Reshaping a minibinder against a death-on-curing toxin

A binder for this site must cover a stretch of leucine, isoleucine and aromatic side chains while accommodating the acidic and basic groups around them. Burying nonpolar surface is generally favorable, but stripping water from a charge is costly unless a partner replaces it. The target is a death-on-curing family toxin from a type II toxin-antitoxin system of Actinomycetes. All structures and outcomes here are computed predictions, not measurements.

Target sequence: MTVFLDLEDATEQLRYLGFHARDLGLLESCLARPKTSLFGEDAYPARSLKAAALMHSVVTSHPLIDGNKRTAWALMITFMLLNGFEIVAETEDAFDFVLAVATQNLDLEGIAAWIDTHAVAVTV

Starting binder: MKKESKREKRKRLFRIYLGFRKVLISIILRYIERNGKGDSEKVRKRFKKVAFRVFKQIIKIKI

Computed backbone of the complex, before any changes:
Amino acid sequence: MTVFLDLEDATEQLRYLGFHARDLGLLESCLARPKTSLFGEDAYPARSLKAAALMHSVVTSHPLIDGNKRTAWALMITFMLLNGFEIVAETEDAFDFVLAVATQNLDLEGIAAWIDTHAVAVTV
Amino acid sequence: MKKESKREKRKRLFRIYLGFRKVLISIILRYIERNGKGDSEKVRKRFKKVAFRVFKQIIKIKI
Repeated sequence: MTVFLDLEDATEQLRYLGFHARDLGLLESCLARPKTSLFGEDAYPARSLKAAALMHSVVTSHPLIDGNKRTAWALMITFMLLNGFEIVAETEDAFDFVLAVATQNLDLEGIAAWIDTHAVAVTV
Repeated sequence: MKKESKREKRKRLFRIYLGFRKVLISIILRYIERNGKGDSEKVRKRFKKVAFRVFKQIIKIKI
């Protein structure tokens, strides 16, 4: 069963990073996007697609005053860890990926594909 | 606005990192306890390393 990151945990993580919501309701909507259901069906059935939806919503709706790119990365990582996967990437590759997401140079499926190819199962 | 020394910047970033690490590990441990849990000491060691790598990436993305 998929574990979703809630608003309380997300805001606590962001508070320590020094980021503040411009619109708390908008941030909550971003966190809810991976749960989206259409006519009783999961809109984002794959874990990596859920993570991609989370990242995409943060970079497109800008729920924070500052740090939206960094937040998209941090929240995606936390979501994947909660669901048993570590994202393994060199720092330069992570930077390029986040920039591609933020500049709309990857669509949702492209974001999910990147996440899939860098996800490593963790034994906990 | 104001220029931090290298030492001041390193101290500030380390404090931020420690907070980020604490919350990340806390979130993960809560999940692990619900799902049958492993060895919490091994989990803490592993996720300290994860938190450090992720934090370095977060700093880079700011640039």

The 63-residue binder meets the target with two helices. Each mutant is made from, and compared with, the working design, meaning the best sequence so far. Mutations always refer to the binder.

Once F20L and R30N are in the first helix, predicted affinity is far lower. Phe20 had rested on the target's Gln13 and Leu17, and Arg30 had formed a salt bridge with its Asp9. The mutant cannot be placed reliably, and losing either the ring or the charge could be responsible.

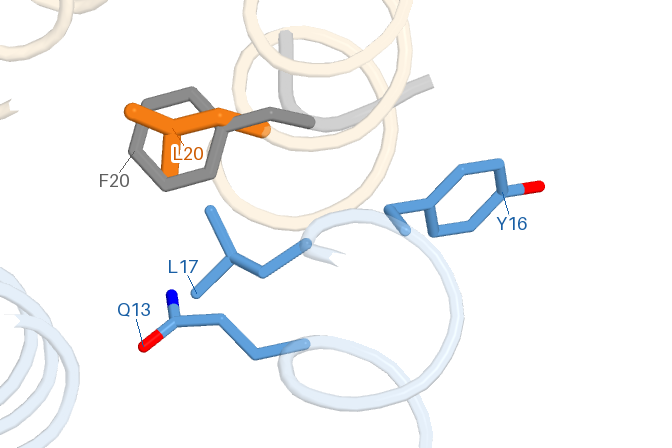
F20L beside Gln13, Tyr16 and Leu17, with the old side chain gray, the new one orange and these target residues blue. Throughout, dashed lines are the polar contacts of just the one model drawn; the text counts only contacts that most of the models share.

Modelled binding after F20Y, R46E, F55P and I61L is far worse than that of the working design, with no dependable pose. Glu46 would face the target's Glu86, formerly the partner of Arg46. Proline may distort the second helix where Phe55 met the target's Leu17. Either could mask what the two milder changes do.

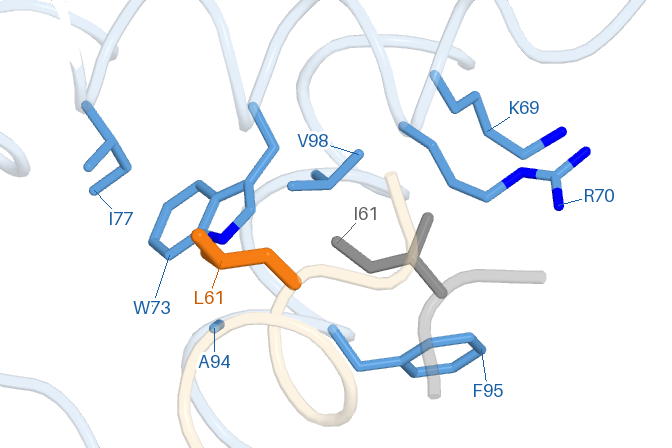
I61L among the target's Lys69, Arg70, Trp73, Phe95 and Val98.

The predicted consequence of L24S, R30F, I32K and V50L is greatly weakened binding. Leu24 had covered the target's Thr78 and Leu81, and Val50 its Leu81 and Glu86, while Ile32 had no consistent partner. The new contacts are uncertain, but losing nonpolar bulk at 24 and the salt bridge at 30 are plausible causes.

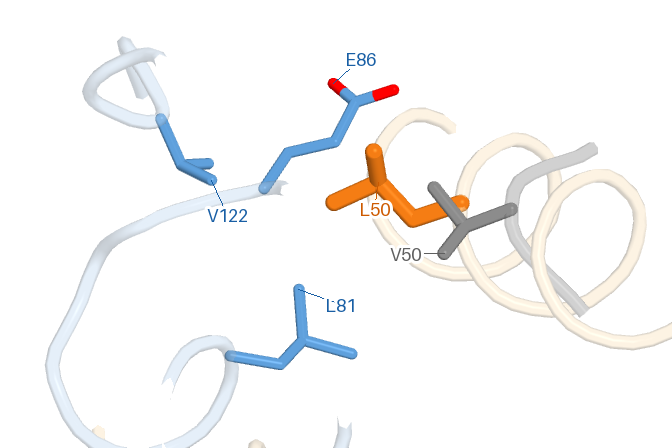
V50L near the target's Leu81, Glu86 and Val122.

Carrying F20M and I61E, the binder is expected to bind far less readily, and its placement is unclear. Ile61 had nestled among the target's Lys69, Arg70, Trp73, Phe95 and Val98. Despite the two basic neighbors, this pocket may be too greasy for a carboxylate, though losing the Phe20 ring may also matter.

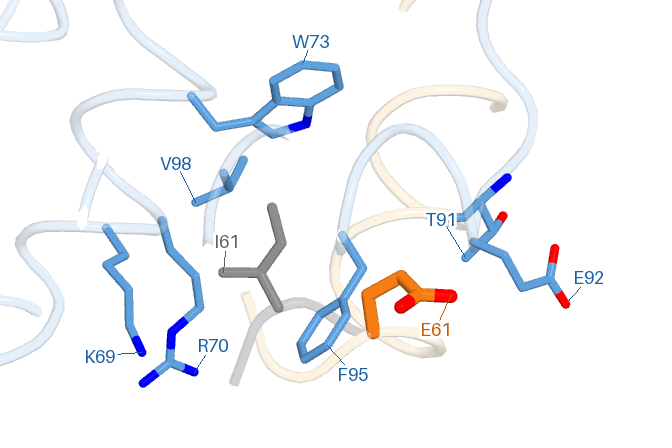
I61E among the target's Lys69, Arg70, Trp73 and Phe95.

For I58S, the computed effect on binding is strongly unfavorable. Ile58 had lain against the target's Leu17 and Arg70, and this one change leaves no trustworthy pose. Serine is probably too small and polar to fill that space.

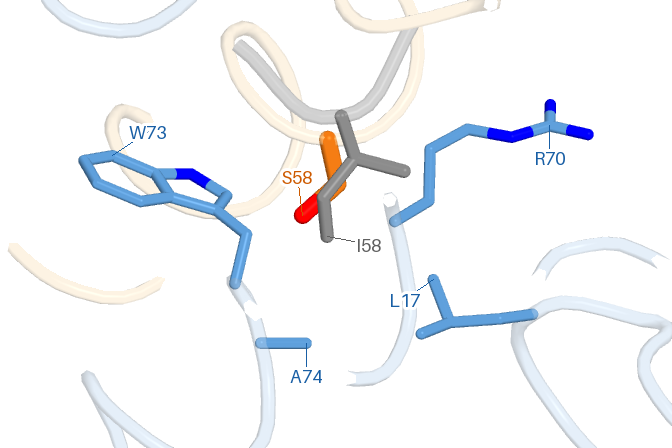
I58S beside the target's Leu17, Arg70, Trp73 and Ala74.

With I27T and R53Y in place, predicted affinity is much lower. Ile27 had touched the target's Asp9 and Leu82, and Arg53 had paired with its Glu86. Threonine offers less nonpolar surface and tyrosine no charge, but neither can be singled out, and the bound geometry is unresolved.

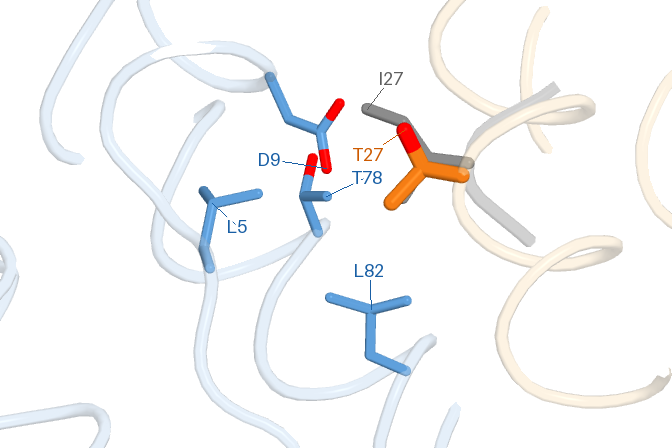
I27T near the target's Leu5, Asp9, Thr78 and Leu82.

Modelled binding after K60R is better than that of the working design, which until now is the starting sequence. Like lysine, Arg60 lies against the target's Thr91 and Phe95, but it adds a salt bridge to Glu92. Its longer reach and broad guanidinium group probably allow both roles. K60R is carried forward.

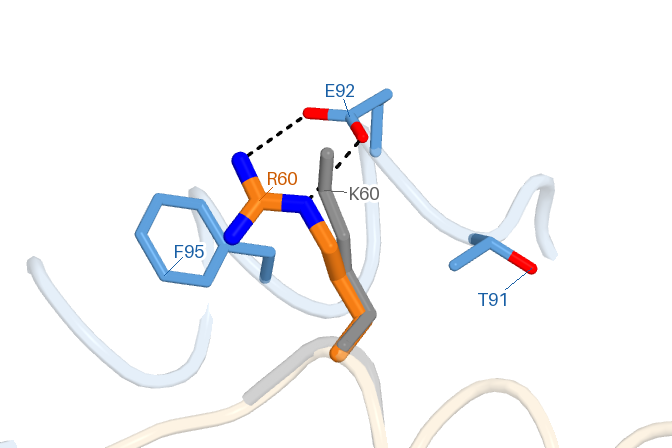
K60R beside the target's Thr91, Glu92 and Phe95.

The expected consequence of Y31V and I63K is preserved binding. Val31 meets the target's Val3 and Leu82 as tyrosine did, suggesting that the ring is dispensable, and the binder's last residue only grazes the target's Lys69 in either form. Neither mutation is kept.

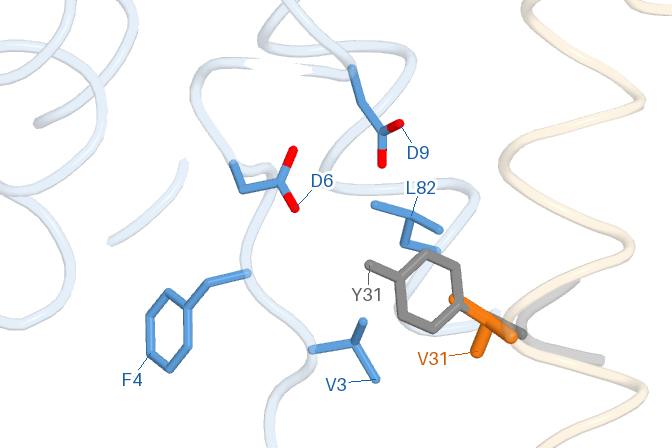
Y31V near the target's Val3 and Leu82.

Given I27K and Q57S, the binder is predicted to bind much less readily, with no settled pose. Gln57 had hydrogen-bonded to the target's Trp73 and the backbone of Ala89, while fitting against Trp73, Thr91 and Ala94. Serine is probably too short for this, and Lys27 would bring a charge beside the target's Leu82, even with Asp9 nearby.

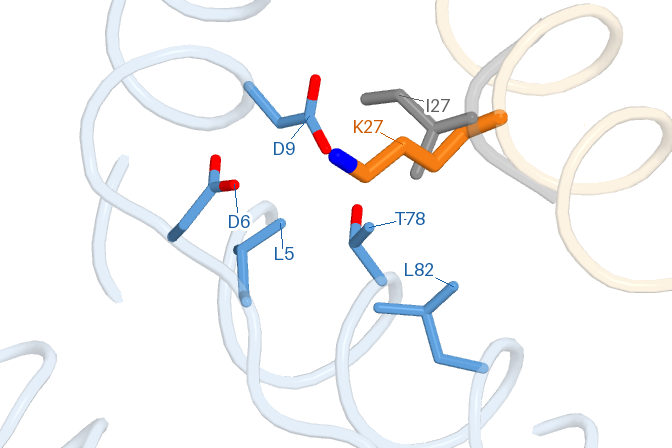
I27K near the target's Leu5, Asp9 and Leu82.

For K42A with R46K, the computed verdict is favorable. In the working design, Arg46 now only brushes the target's Val122 and Thr123, whereas Lys46 recovers the salt bridge to Glu86. That may explain the gain, although position 42, without a lasting contact before or after, could help through alanine's preference for helices. Both mutations are kept.

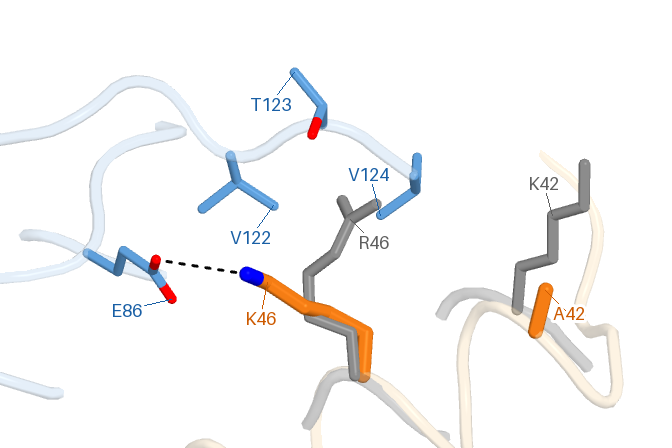
R46K and K42A, with the target's Glu86, Val122, Thr123 and Val124.

Once Q57H is in the sequence, predicted affinity is lower. Histidine retains glutamine's packing and its bond to the target's Ala89 backbone, but loses the hydrogen bond to Trp73. The binder's Lys46 also loses its salt bridge. A flexible amide seems better able to satisfy both hydrogen-bond partners than a ring.

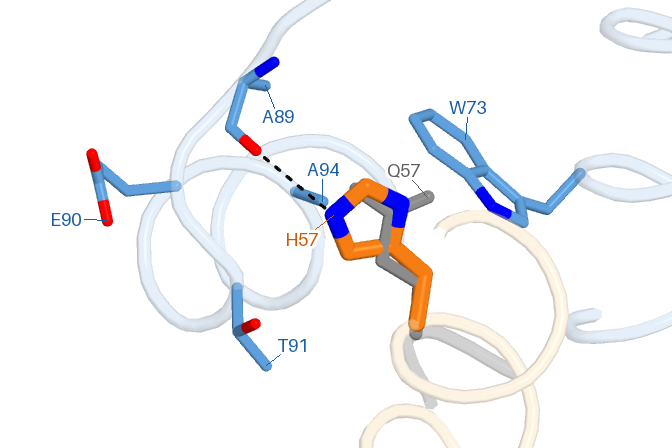
Q57H beside the target's Trp73, Ala89, Thr91 and Ala94.

Modelled binding after F47Y is on par with that of the working design. The ring trades the target's Val122 and Val124 for Leu81, while the binder's Lys46 picks up Val122. The exchange appears roughly even, and Phe47 stays.

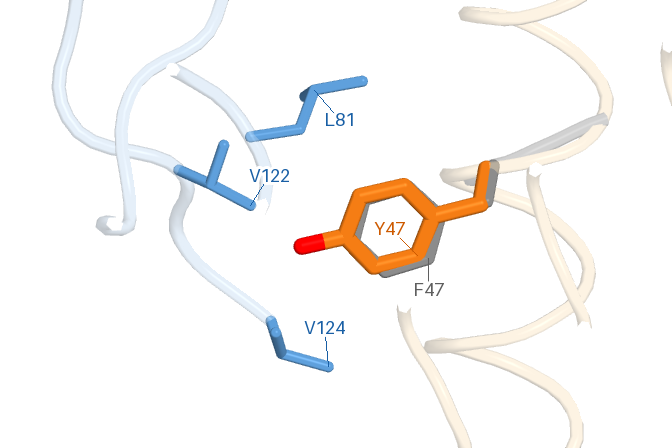
F47Y near the target's Leu81, Val122 and Val124.

The predicted result of I28V and I58E is sharply weakened binding. Val28 keeps the target's Leu81 but no longer reaches Leu82. Glu58 stays on the target's Arg70, meets Trp73 and hydrogen-bonds to the Ala74 backbone, yet both it and the binder's Phe55 lose Leu17. One hydrogen bond probably cannot repay the lost packing and the burial of a charge.

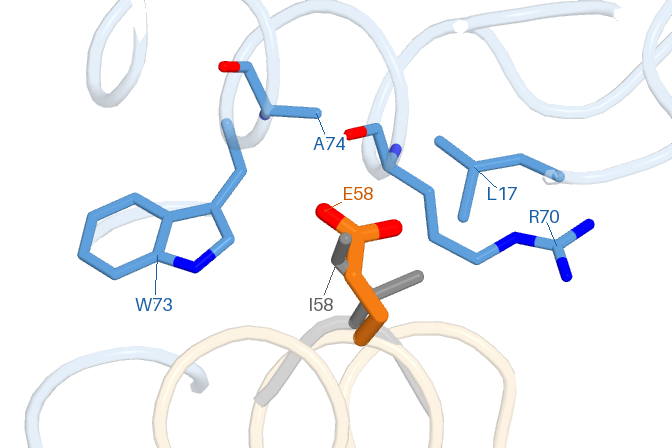
I58E among the target's Leu17, Arg70, Trp73 and Ala74.

With R30K, R53K, R60K and I61L, the binder is expected to bind less readily. Lys30 and Lys53 preserve their salt bridges, but Lys60 loses the target's Glu92 and Phe95. Leu61 exchanges the target's Lys69 for Phe95, and the binder's Gln57 slips off Ala94. Undoing K60R, which helped on its own, likely explains at least part of the decline.

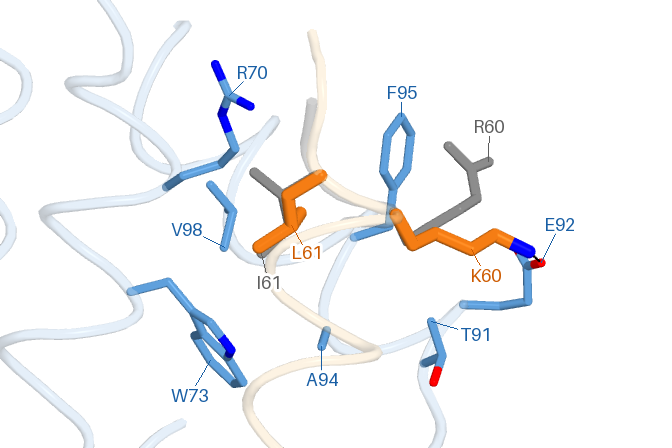
I61L and R60K near the target's Trp73, Thr91, Glu92 and Phe95.

For G19Y, V23N, L24H and R30Y, the computed call is strongly unfavorable, and no reliable complex emerges. Gly19 had skimmed the target's Tyr16, and Val23 had sat against its Glu12, Gln13 and Tyr16. Crowding at 19, polar groups at 23 and 24, and the missing charge at 30 could all contribute.

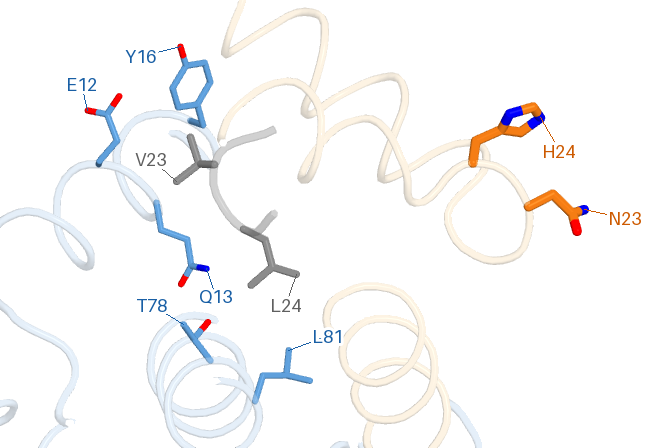
V23N and L24H near the target's Glu12, Gln13, Tyr16, Thr78 and Leu81.

Once F47Y and Q57H are combined, predicted affinity is far lower. Tyr47 touches the target's Leu81 and Val122, but His57 keeps only its packing against Trp73, with both hydrogen bonds gone, and the binder's Lys46 parts from Glu86. A mutation that is neutral alone thus appears able to deepen another's cost.

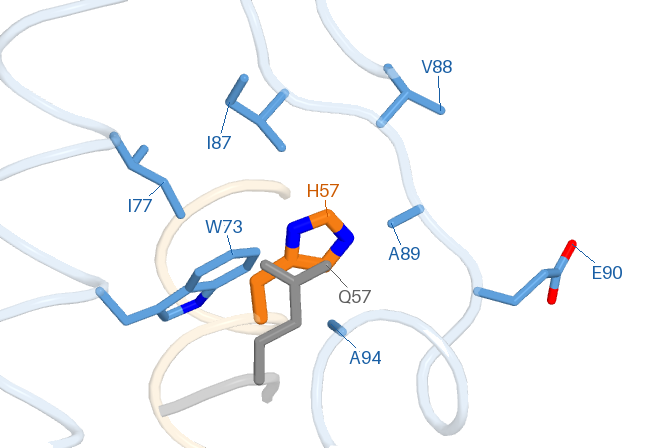
Q57H with the target's Trp73, Ala89 and Ala94.

Modelled binding after F20Y, V50I, F52A and K62G is better than that of the working design. Tyr20 still meets the target's Gln13 and Leu17, the larger Ile50 still meets Leu81 and Glu86, and position 52 has no regular contact either way. Lys62 had pressed a positive charge close to the target's Arg70, which glycine hardly touches. Relief of that repulsion is a plausible cause, though no mutation is isolated, and the gain comes despite Lys46 losing its salt bridge. All four are kept.

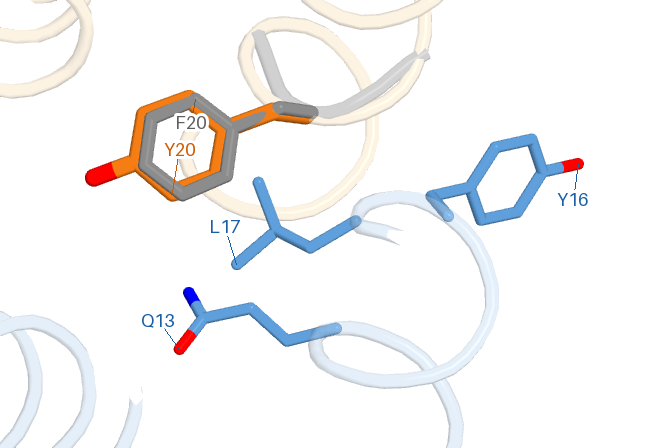
F20Y beside the target's Gln13, Tyr16 and Leu17.

This mutant is the best design overall, carrying F20Y, K42A, R46K, V50I, F52A, K60R and K62G. It is predicted to bind far better than the start, with a confidently modelled interface.

Final sequence: MKKESKREKRKRLFRIYLGYRKVLISIILRYIERNGKGDSEAVRKKFKKIAARVFKQIIRIGI

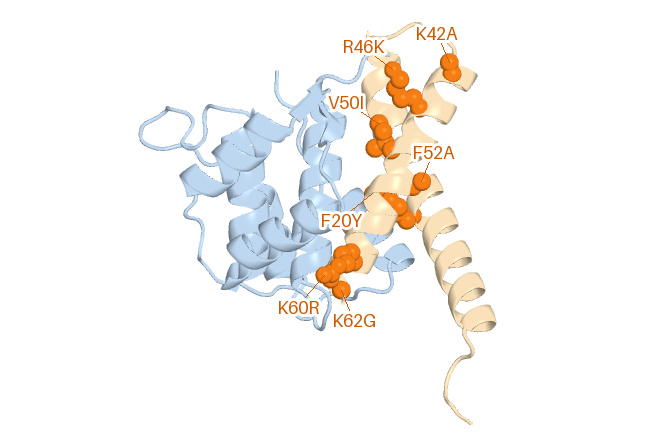
The final complex, with the target pale blue, the binder pale orange and side chains that differ from the start as orange spheres.

The predictions favor a nonpolar face spanning both binder helices. Ile58 has the clearest support, covering the target's Leu17, Arg70 and Ala74, with Ile61 alongside against Trp73 and Val98. Ile16, Phe55 and an aromatic ring at 20 also gather on the target's Leu17, while Leu24, Ile27, Ile28, Phe47 and Ile50 cover its Leu81 and Leu82 patch. Most of these are supported only by contacts or combined mutations, and positions 31 and 47 tolerate some variation.

Around that face, the predictions favor glutamine at binder position 57 for its two hydrogen bonds, arginine at 60 to reach the target's Glu92, and positive charges at 30 and 53 opposite its Asp9 and Glu86. They argue against small polar or charged replacements in the nonpolar face and, more tentatively, against proline within a helix or a positive charge beside the target's Arg70.